# Reviewing an antibody Fv against a HeH/LEM domain-containing protein

The surface this antibody covers is a patch of strands and loops, together with parts of neighbouring helices, on a HeH/LEM domain-containing protein from Bacillaceae. It mixes acidic, basic and hydrophobic side chains.

Target sequence: MSNTLKVEEIKEKLTAAGISFDEKMKKEDLLRLLEDSTQNENDATSSEETAPVVEPKKKYVVVHDFKDLKDGTVYIKGDIYPRKADAVVDEERVKELSSTKNKIGRVLIQEQE

Starting Fv: VH: QVQLQQSGAELARPGASVKLSCKASGYTFTDSSINWVKQRTGQGLEWIGEIIPINGRTYYNEKFKGKATLTADKSSSTAYMQLSSLTSEDSAVYFCTRQGDYLTPNSDDEDYWGQGTLVTVSA VL: QAVVTQESALTTSPGETVTLTCRSSTGDVRSFLGANWVQEKPDHLFTGLIGGTSNRDPGVPARFSGSLIGDKAALTITGAQTEDEAIYFCALERPTSWVFGGGTKLTVL

Folding the sequences together gives this model.
Amino acid sequence: MSNTLKVEEIKEKLTAAGISFDEKMKKEDLLRLLEDSTQNENDATSSEETAPVVEPKKKYVVVHDFKDLKDGTVYIKGDIYPRKADAVVDEERVKELSSTKNKIGRVLIQEQE
Amino acid sequence: QVQLQQSGAELARPGASVKLSCKASGYTFTDSSINWVKQRTGQGLEWIGEIIPINGRTYYNEKFKGKATLTADKSSSTAYMQLSSLTSEDSAVYFCTRQGDYLTPNSDDEDYWGQGTLVTVSA
Amino acid sequence: QAVVTQESALTTSPGETVTLTCRSSTGDVRSFLGANWVQEKPDHLFTGLIGGTSNRDPGVPARFSGSLIGDKAALTITGAQTEDEAIYFCALERPTSWVFGGGTKLTVL
């Protein structure tokens, strides 16, 4: 299934992730760029994963563009927060981003579902 | 307490390069970004670009790609902007400005401006 | 690219309330991260006033407030003082860029 991604879909994912790419890049190069932007959780495991047992990973959708000033990561409306799929979510940070009581004064993320 | 001390005025010839500095004090340098702004005489302000000192990541206004290069030295708490291939259009006052974390509403992080550096390019 | 427009000049009197506006050619300013306001006084003295549309920087007098009015960002000076005579710039922030307005020269007679 992942090998059937169209070039346009890969570019959409890179754009959503805020990753610069050359429009003339070949599919293989675009795939490498996309894979480099994610954690390598599945490099050796084909049938079993080391799944988190204690808590399911909560996912948040970005509802307003913002930049995380800690590392300059840019989130565009529709992105998944946090960018890294296996990141541990700081509950206090989520409260700041999910409320209007941040310096931007807007809700920036909300829980999916 | 927060200060951005910019380097002194530059007089340069066309085609040369200059490197401007912006030394930060009164806060943790890696906690906020530094933006650079151009002001030409009788004109408004133009945003040049941004550097995030903790990791060196940069963002540029397209108009200044190839003209400006932003760097930061964490050990000296200093941001730099190099302007290359100078022309008379580059004669301006250049400011650095600190952008604090806008996700923490009650922090002491605020926007501060340096005093500006005049660059004069003449033949 | 967005063009950010401000009144070129406004005149007020001490004690009056004056509102400066900031609009974008691309439409409603709410599509930006926020509006920032900075004051320029003689000898290129810039002082940040408002960040994130409405957050007054520490040490900025309470007579300065930022808000949204319709599709524009606004800086309101309630009870203007003679020392408020200055040029006021707005900047509309995107995640990877800023766009400055042309500045409003405020005269306080």

Every structure and binding outcome here is computed, not measured. Binder residues carry H: or L: for the heavy or light chain, while target residues have no prefix. Numbering is sequential along each chain. Each step modifies the current lead, initially the starting Fv, which has no reliable placement on the target.

## 1. H:P105E

Mutant H:P105E leaves predicted binding about the same. A flexible acid replaces a rigid CDR-H3 proline, but neither version docks convincingly, so there are no contacts to interpret. The change is dropped.

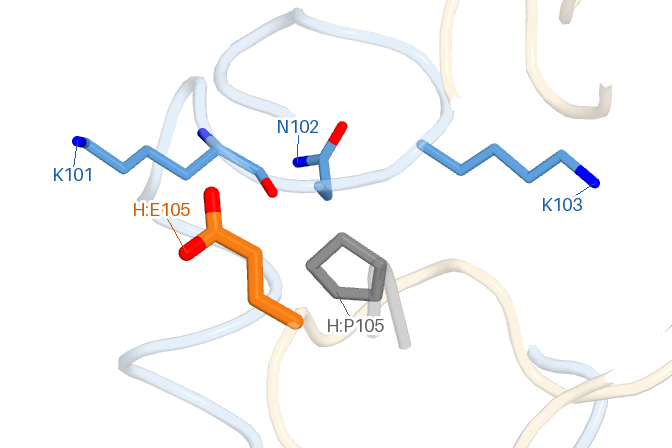
H:P105E near K101, N102 and K103, with the old side chain gray, the new one orange and target residues blue. The close-ups each come from a single predicted structure, whose polar contacts are dashed; the description keeps to bonds found in a majority of the models.

## 2. L:N55K

For the L:N55K variant, the computed result is parity with the current lead. The Fv's placement remains uncertain with a positive charge added to CDR-L2, and the asparagine stays.

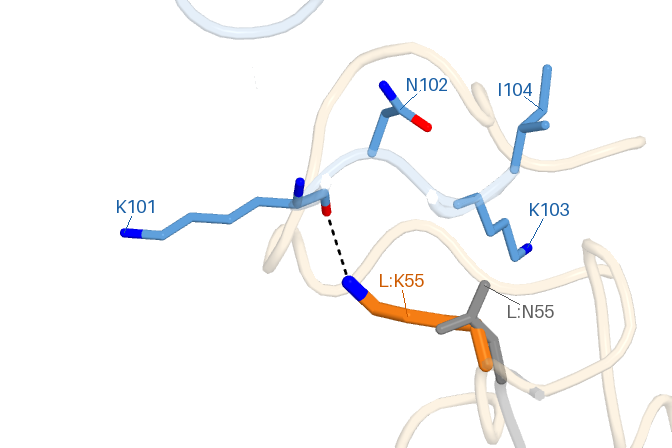
L:N55K with target residues K101 to I104.

## 3. H:E50R, H:Y102R, L:R30L and L:P95Y

Together, H:E50R, H:Y102R, L:R30L and L:P95Y reduce predicted binding. They put arginines into CDR-H2 and CDR-H3, remove one from CDR-L1 and add a phenol ring to CDR-L3. No dependable pose explains the loss, and none is kept.

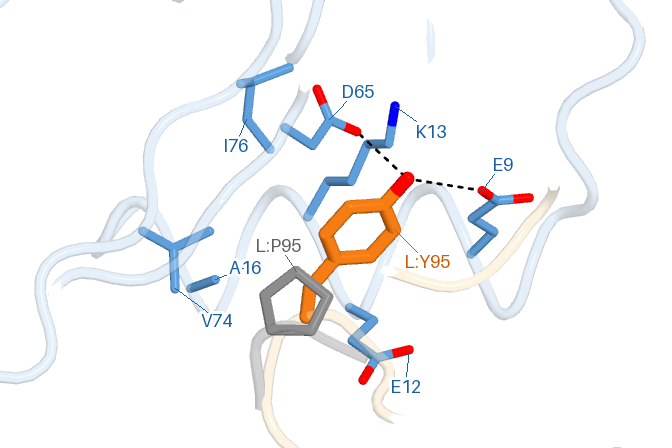
L:P95Y near E12, D65 and I76, with the old binder overlaid on the new pose.

## 4. H:E50Y, H:Y59V, H:D101L and H:D109Y

With H:E50Y, H:Y59V, H:D101L and H:D109Y, predicted binding is diminished. The heavy-chain loops trade three acids for more hydrophobic residues and a tyrosine for valine. Docking stays unresolved, leaving the cause unknown, and the set is discarded.

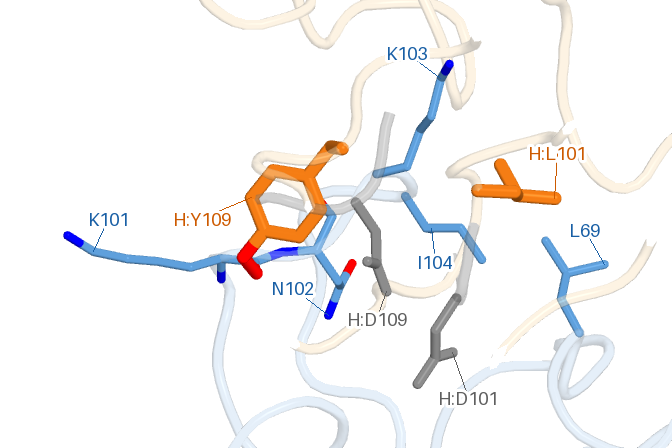
H:D101L and H:D109Y near L69, K103 and I104, with the old binder overlaid on the new pose.

## 5. H:Y102L

For H:Y102L, the prediction is a large gain over the current lead. A defined pose emerges, in which this CDR-H3 leucine rests against K103 and I104 and forms a backbone-to-backbone hydrogen bond with K103.

Leucine suits both isoleucine and the hydrocarbon stem of lysine. It plausibly fits where tyrosine is too bulky, letting the backbones approach. This variant becomes the current lead.

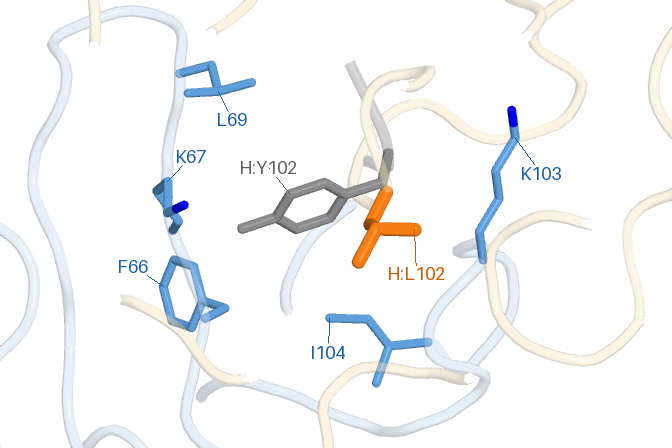
H:Y102L among F66, L69, K103 and I104.

## 6. H:D31Q, H:L103K, H:P105Y and L:G52S

Combining H:D31Q, H:L103K, H:P105Y and L:G52S weakens modelled binding. In CDR-H3, H:L103 lies against F66, D68 and R93, whereas the lysine meets E96 and approaches the like-charged K70. H:Y105 gives up the proline's K101 contact and only grazes E96.

H:31 remains marginal at L69. L:S52 gains packing against K103, but H:L102 and L:N55 lose theirs. Lost packing and repulsion may both contribute, though no single change can be blamed. The current lead stands.

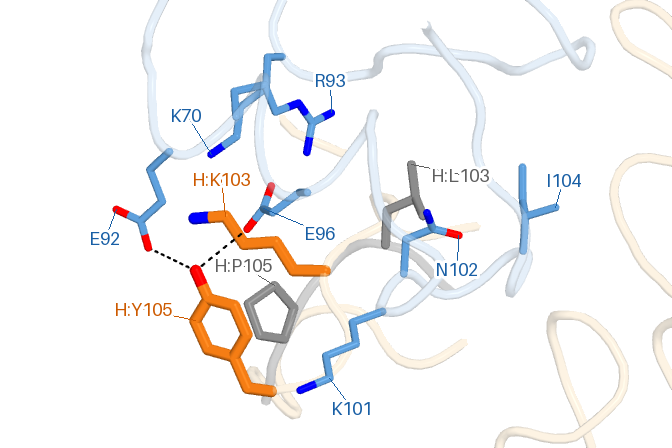
H:L103K and H:P105Y with K70, R93, E96 and K101.

## 7. H:I54V

Mutant H:I54V shows sharply diminished predicted binding. The CDR-H2 isoleucine leans on D71, while valine, one carbon shorter, merely brushes L69 and K70. The hydrogen bond to the G72 backbone passes from H:N55 to H:R57, and new packing at G72 and L97 does not compensate. Isoleucine's reach may help seat the loop, and it stays.

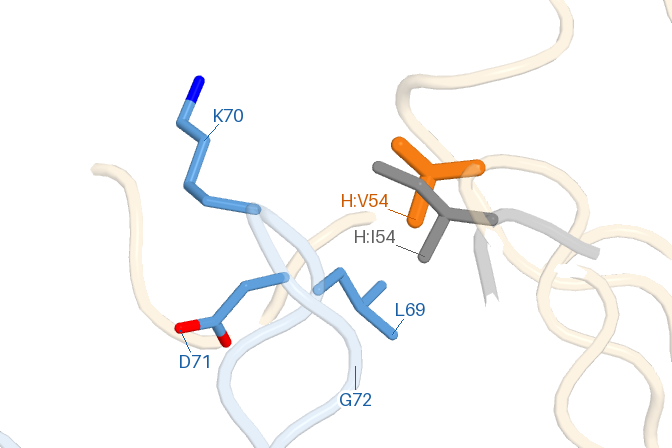
H:I54V beside L69, K70, D71 and G72.

## 8. L:N55Y

For L:N55Y, the computed result is a gain over the current lead. Both CDR-L2 residues contact K103, and elsewhere H:L103 loses D68, so the contacts alone do not explain it. An aromatic face may cover the lysine stem better. The tyrosine is carried forward.

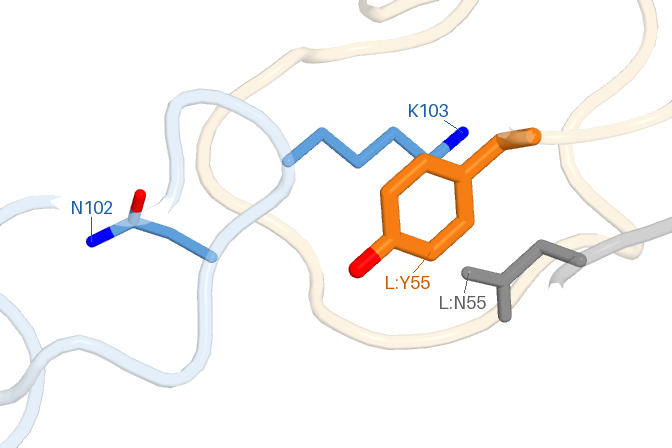
L:N55Y beside N102 and K103.

## 9. H:L103A

H:L103A essentially leaves predicted binding as it was. Alanine keeps the F66 contact and adds a hydrogen bond from its backbone to R93, suggesting that leucine's bulk is dispensable here. H:I52 and H:D101 gain contacts with L69, though H:D101 also nears the acidic D68. These effects may cancel, and the current lead keeps leucine.

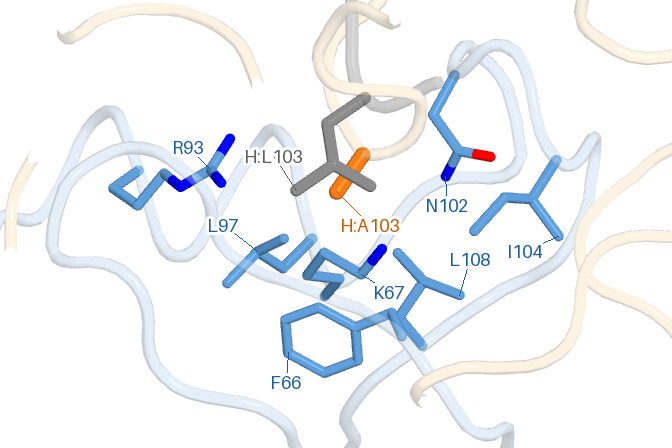
H:L103A among F66, R93 and L97.

## 10. H:Y59R

With H:Y59R, predicted binding is greatly diminished. The CDR-H2 tyrosine nestles against T15 and V74 and hydrogen-bonds to the A16 backbone, linking a helix and a strand. Arginine loses these contacts and brings positive charge near K67.

The pose shifts, with some new packing, but H:N55 loses its bond to G72 and CDR-L3 loses contacts with K67 and V74. The site appears to prefer a neutral aromatic, so tyrosine remains.

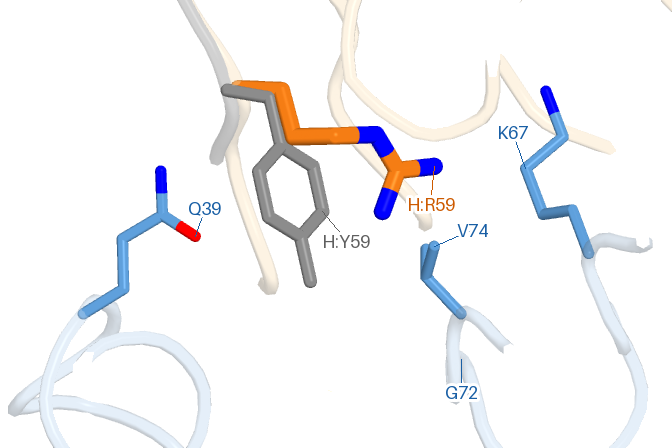
H:Y59R near K67, G72 and V74, with the old binder overlaid on the new pose.

## 11. H:T104D

For H:T104D, the prediction is a large loss relative to the current lead. The CDR-H3 threonine scarcely reaches K103, but aspartate presses against E96, another acid. Repulsion probably drives the accompanying shift in pose, which separates H:I54 from D71 and L:I33's predecessor in the sequence alignment aside, L:L33 from D65. The change is rejected.

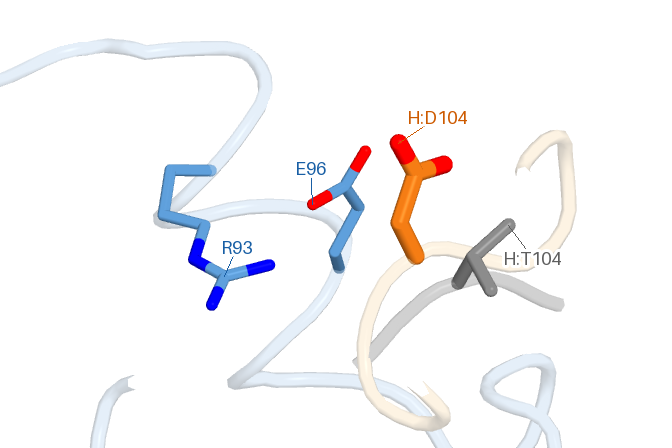
H:T104D near R93 and E96, with the old binder overlaid on the new pose.

## 12. H:L103A, H:P105S, L:F32Y and L:L33I

Together, H:L103A, H:P105S, L:F32Y and L:L33I boost predicted binding. H:A103 again keeps F66 and bonds to R93. Where proline only skims K101, H:S105 packs against it and hydrogen-bonds to E96 through both backbone and side chain. Serine offers an amide hydrogen and a hydroxyl that proline lacks.

In CDR-L1, L:32 remains at the fringe of H64. L:I33 retains D65 and I104 while adding F66, K67 and a backbone hydrogen bond to H64. CDR-L3 gives up contacts with K67 and V74.

Since H:L103A alone is neutral, the gain probably involves H:S105 or L:I33, but neither is isolated. All four changes enter the current lead.

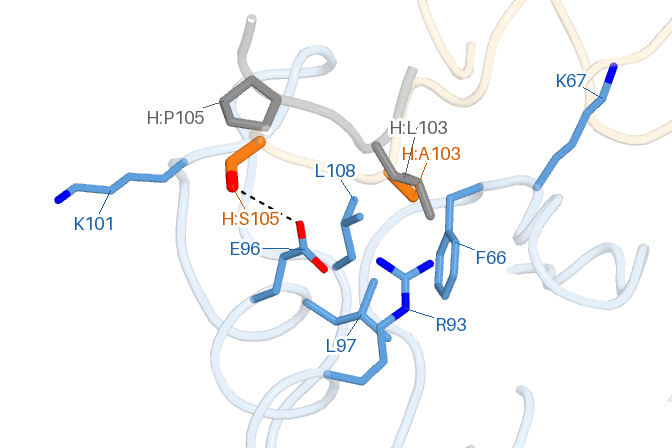
H:L103A and H:P105S with F66, R93, E96 and K101.

## 13. H:G100L, L:R30D, L:I33R and L:R94Y

In the mutant carrying H:G100L, L:R30D, L:I33R and L:R94Y, modelled binding is diminished. H:L100 reaches K103, and L:D30 replaces a backbone hydrogen bond to R106 with a salt bridge. However, L:R33 loses the isoleucine's broad packing, and L:Y94 forfeits the salt bridge to E12; neither holds a stable contact. CDR-H2 contacts also rearrange. The losses seem to outweigh the additions, and the set is dropped.

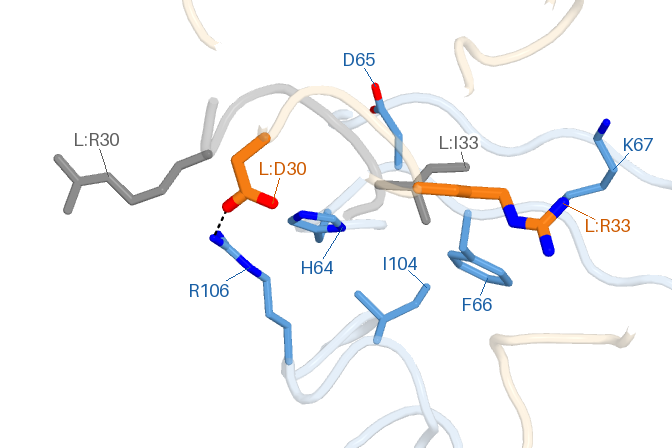
L:I33R and L:R30D with H64 to K67, I104 and R106.

## 14. H:D101V

For H:D101V, the computed result is a large loss against the current lead. The CDR-H3 aspartate contacts L69 and hydrogen-bonds to its backbone, despite lying near D68. Valine removes that repulsion, but its side chain cannot make the bond, and the Fv no longer has a reliable placement. The polar contact may anchor the loop, and aspartate is retained.

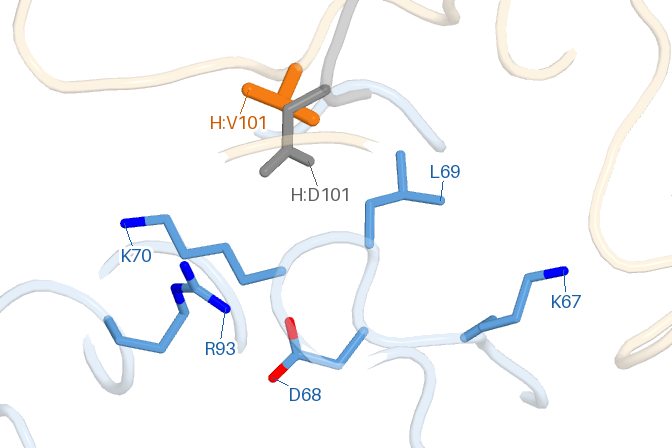
H:D101V beside K67, D68 and L69.

## 15. H:S32G

H:S32G leaves expected binding much as it was. Serine and glycine alike hardly reach L69, consistent with a peripheral CDR-H1 position. H:S107 loses its hydrogen bonds to K103 without evident cost. The change is not adopted.

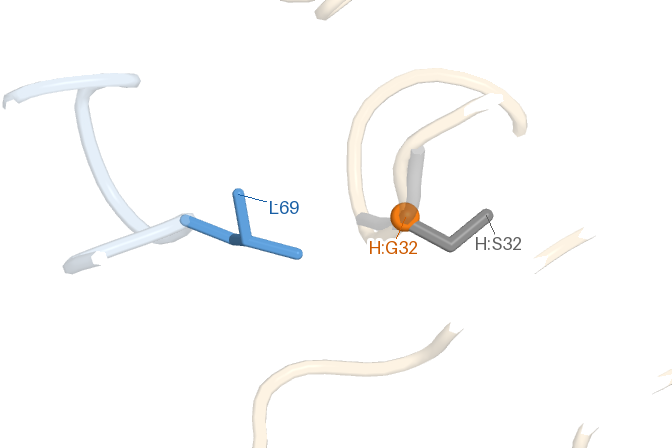
H:S32G beside L69.

## The resulting design

The best design comes from step 12 and carries H:Y102L, H:L103A, H:P105S, L:F32Y, L:L33I and L:N55Y. It has a confidently modelled interface and far better predicted binding than the start.

Final Fv: VH: QVQLQQSGAELARPGASVKLSCKASGYTFTDSSINWVKQRTGQGLEWIGEIIPINGRTYYNEKFKGKATLTADKSSSTAYMQLSSLTSEDSAVYFCTRQGDLATSNSDDEDYWGQGTLVTVSA VL: QAVVTQESALTTSPGETVTLTCRSSTGDVRSYIGANWVQEKPDHLFTGLIGGTSYRDPGVPARFSGSLIGDKAALTITGAQTEDEAIYFCALERPTSWVFGGGTKLTVL

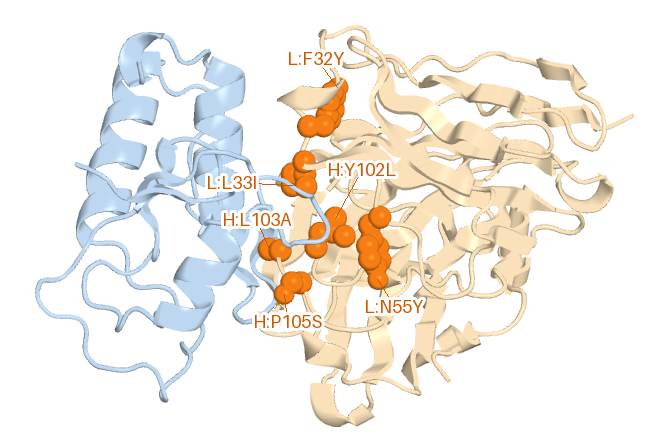
The final complex, with the target pale blue, the binder pale orange and side chains that differ from the start as orange spheres.

## What this target wants

The predictions favor hydrophobic cover over K103 and I104. Leucine at H:102 has the strongest support, followed by tyrosine at L:55. They also favor keeping isoleucine at H:54 against D71, tyrosine at H:59 across T15, A16 and V74, and aspartate at H:101 for the L69 backbone.

Support is less direct for serine at H:105 facing E96, isoleucine at L:33 along D65 to K67, and arginine at L:94 opposite E12, because these rest on grouped changes. The final model also pairs K67 with the acids H:E50 and L:E93. At H:103, either alanine or leucine serves against F66.

The predictions argue against an acid at H:104 beside E96, arginine at H:59 beside K67, and valine at H:54 or H:101. More tentatively, they disfavor positive charges at the packing positions H:103 and L:33.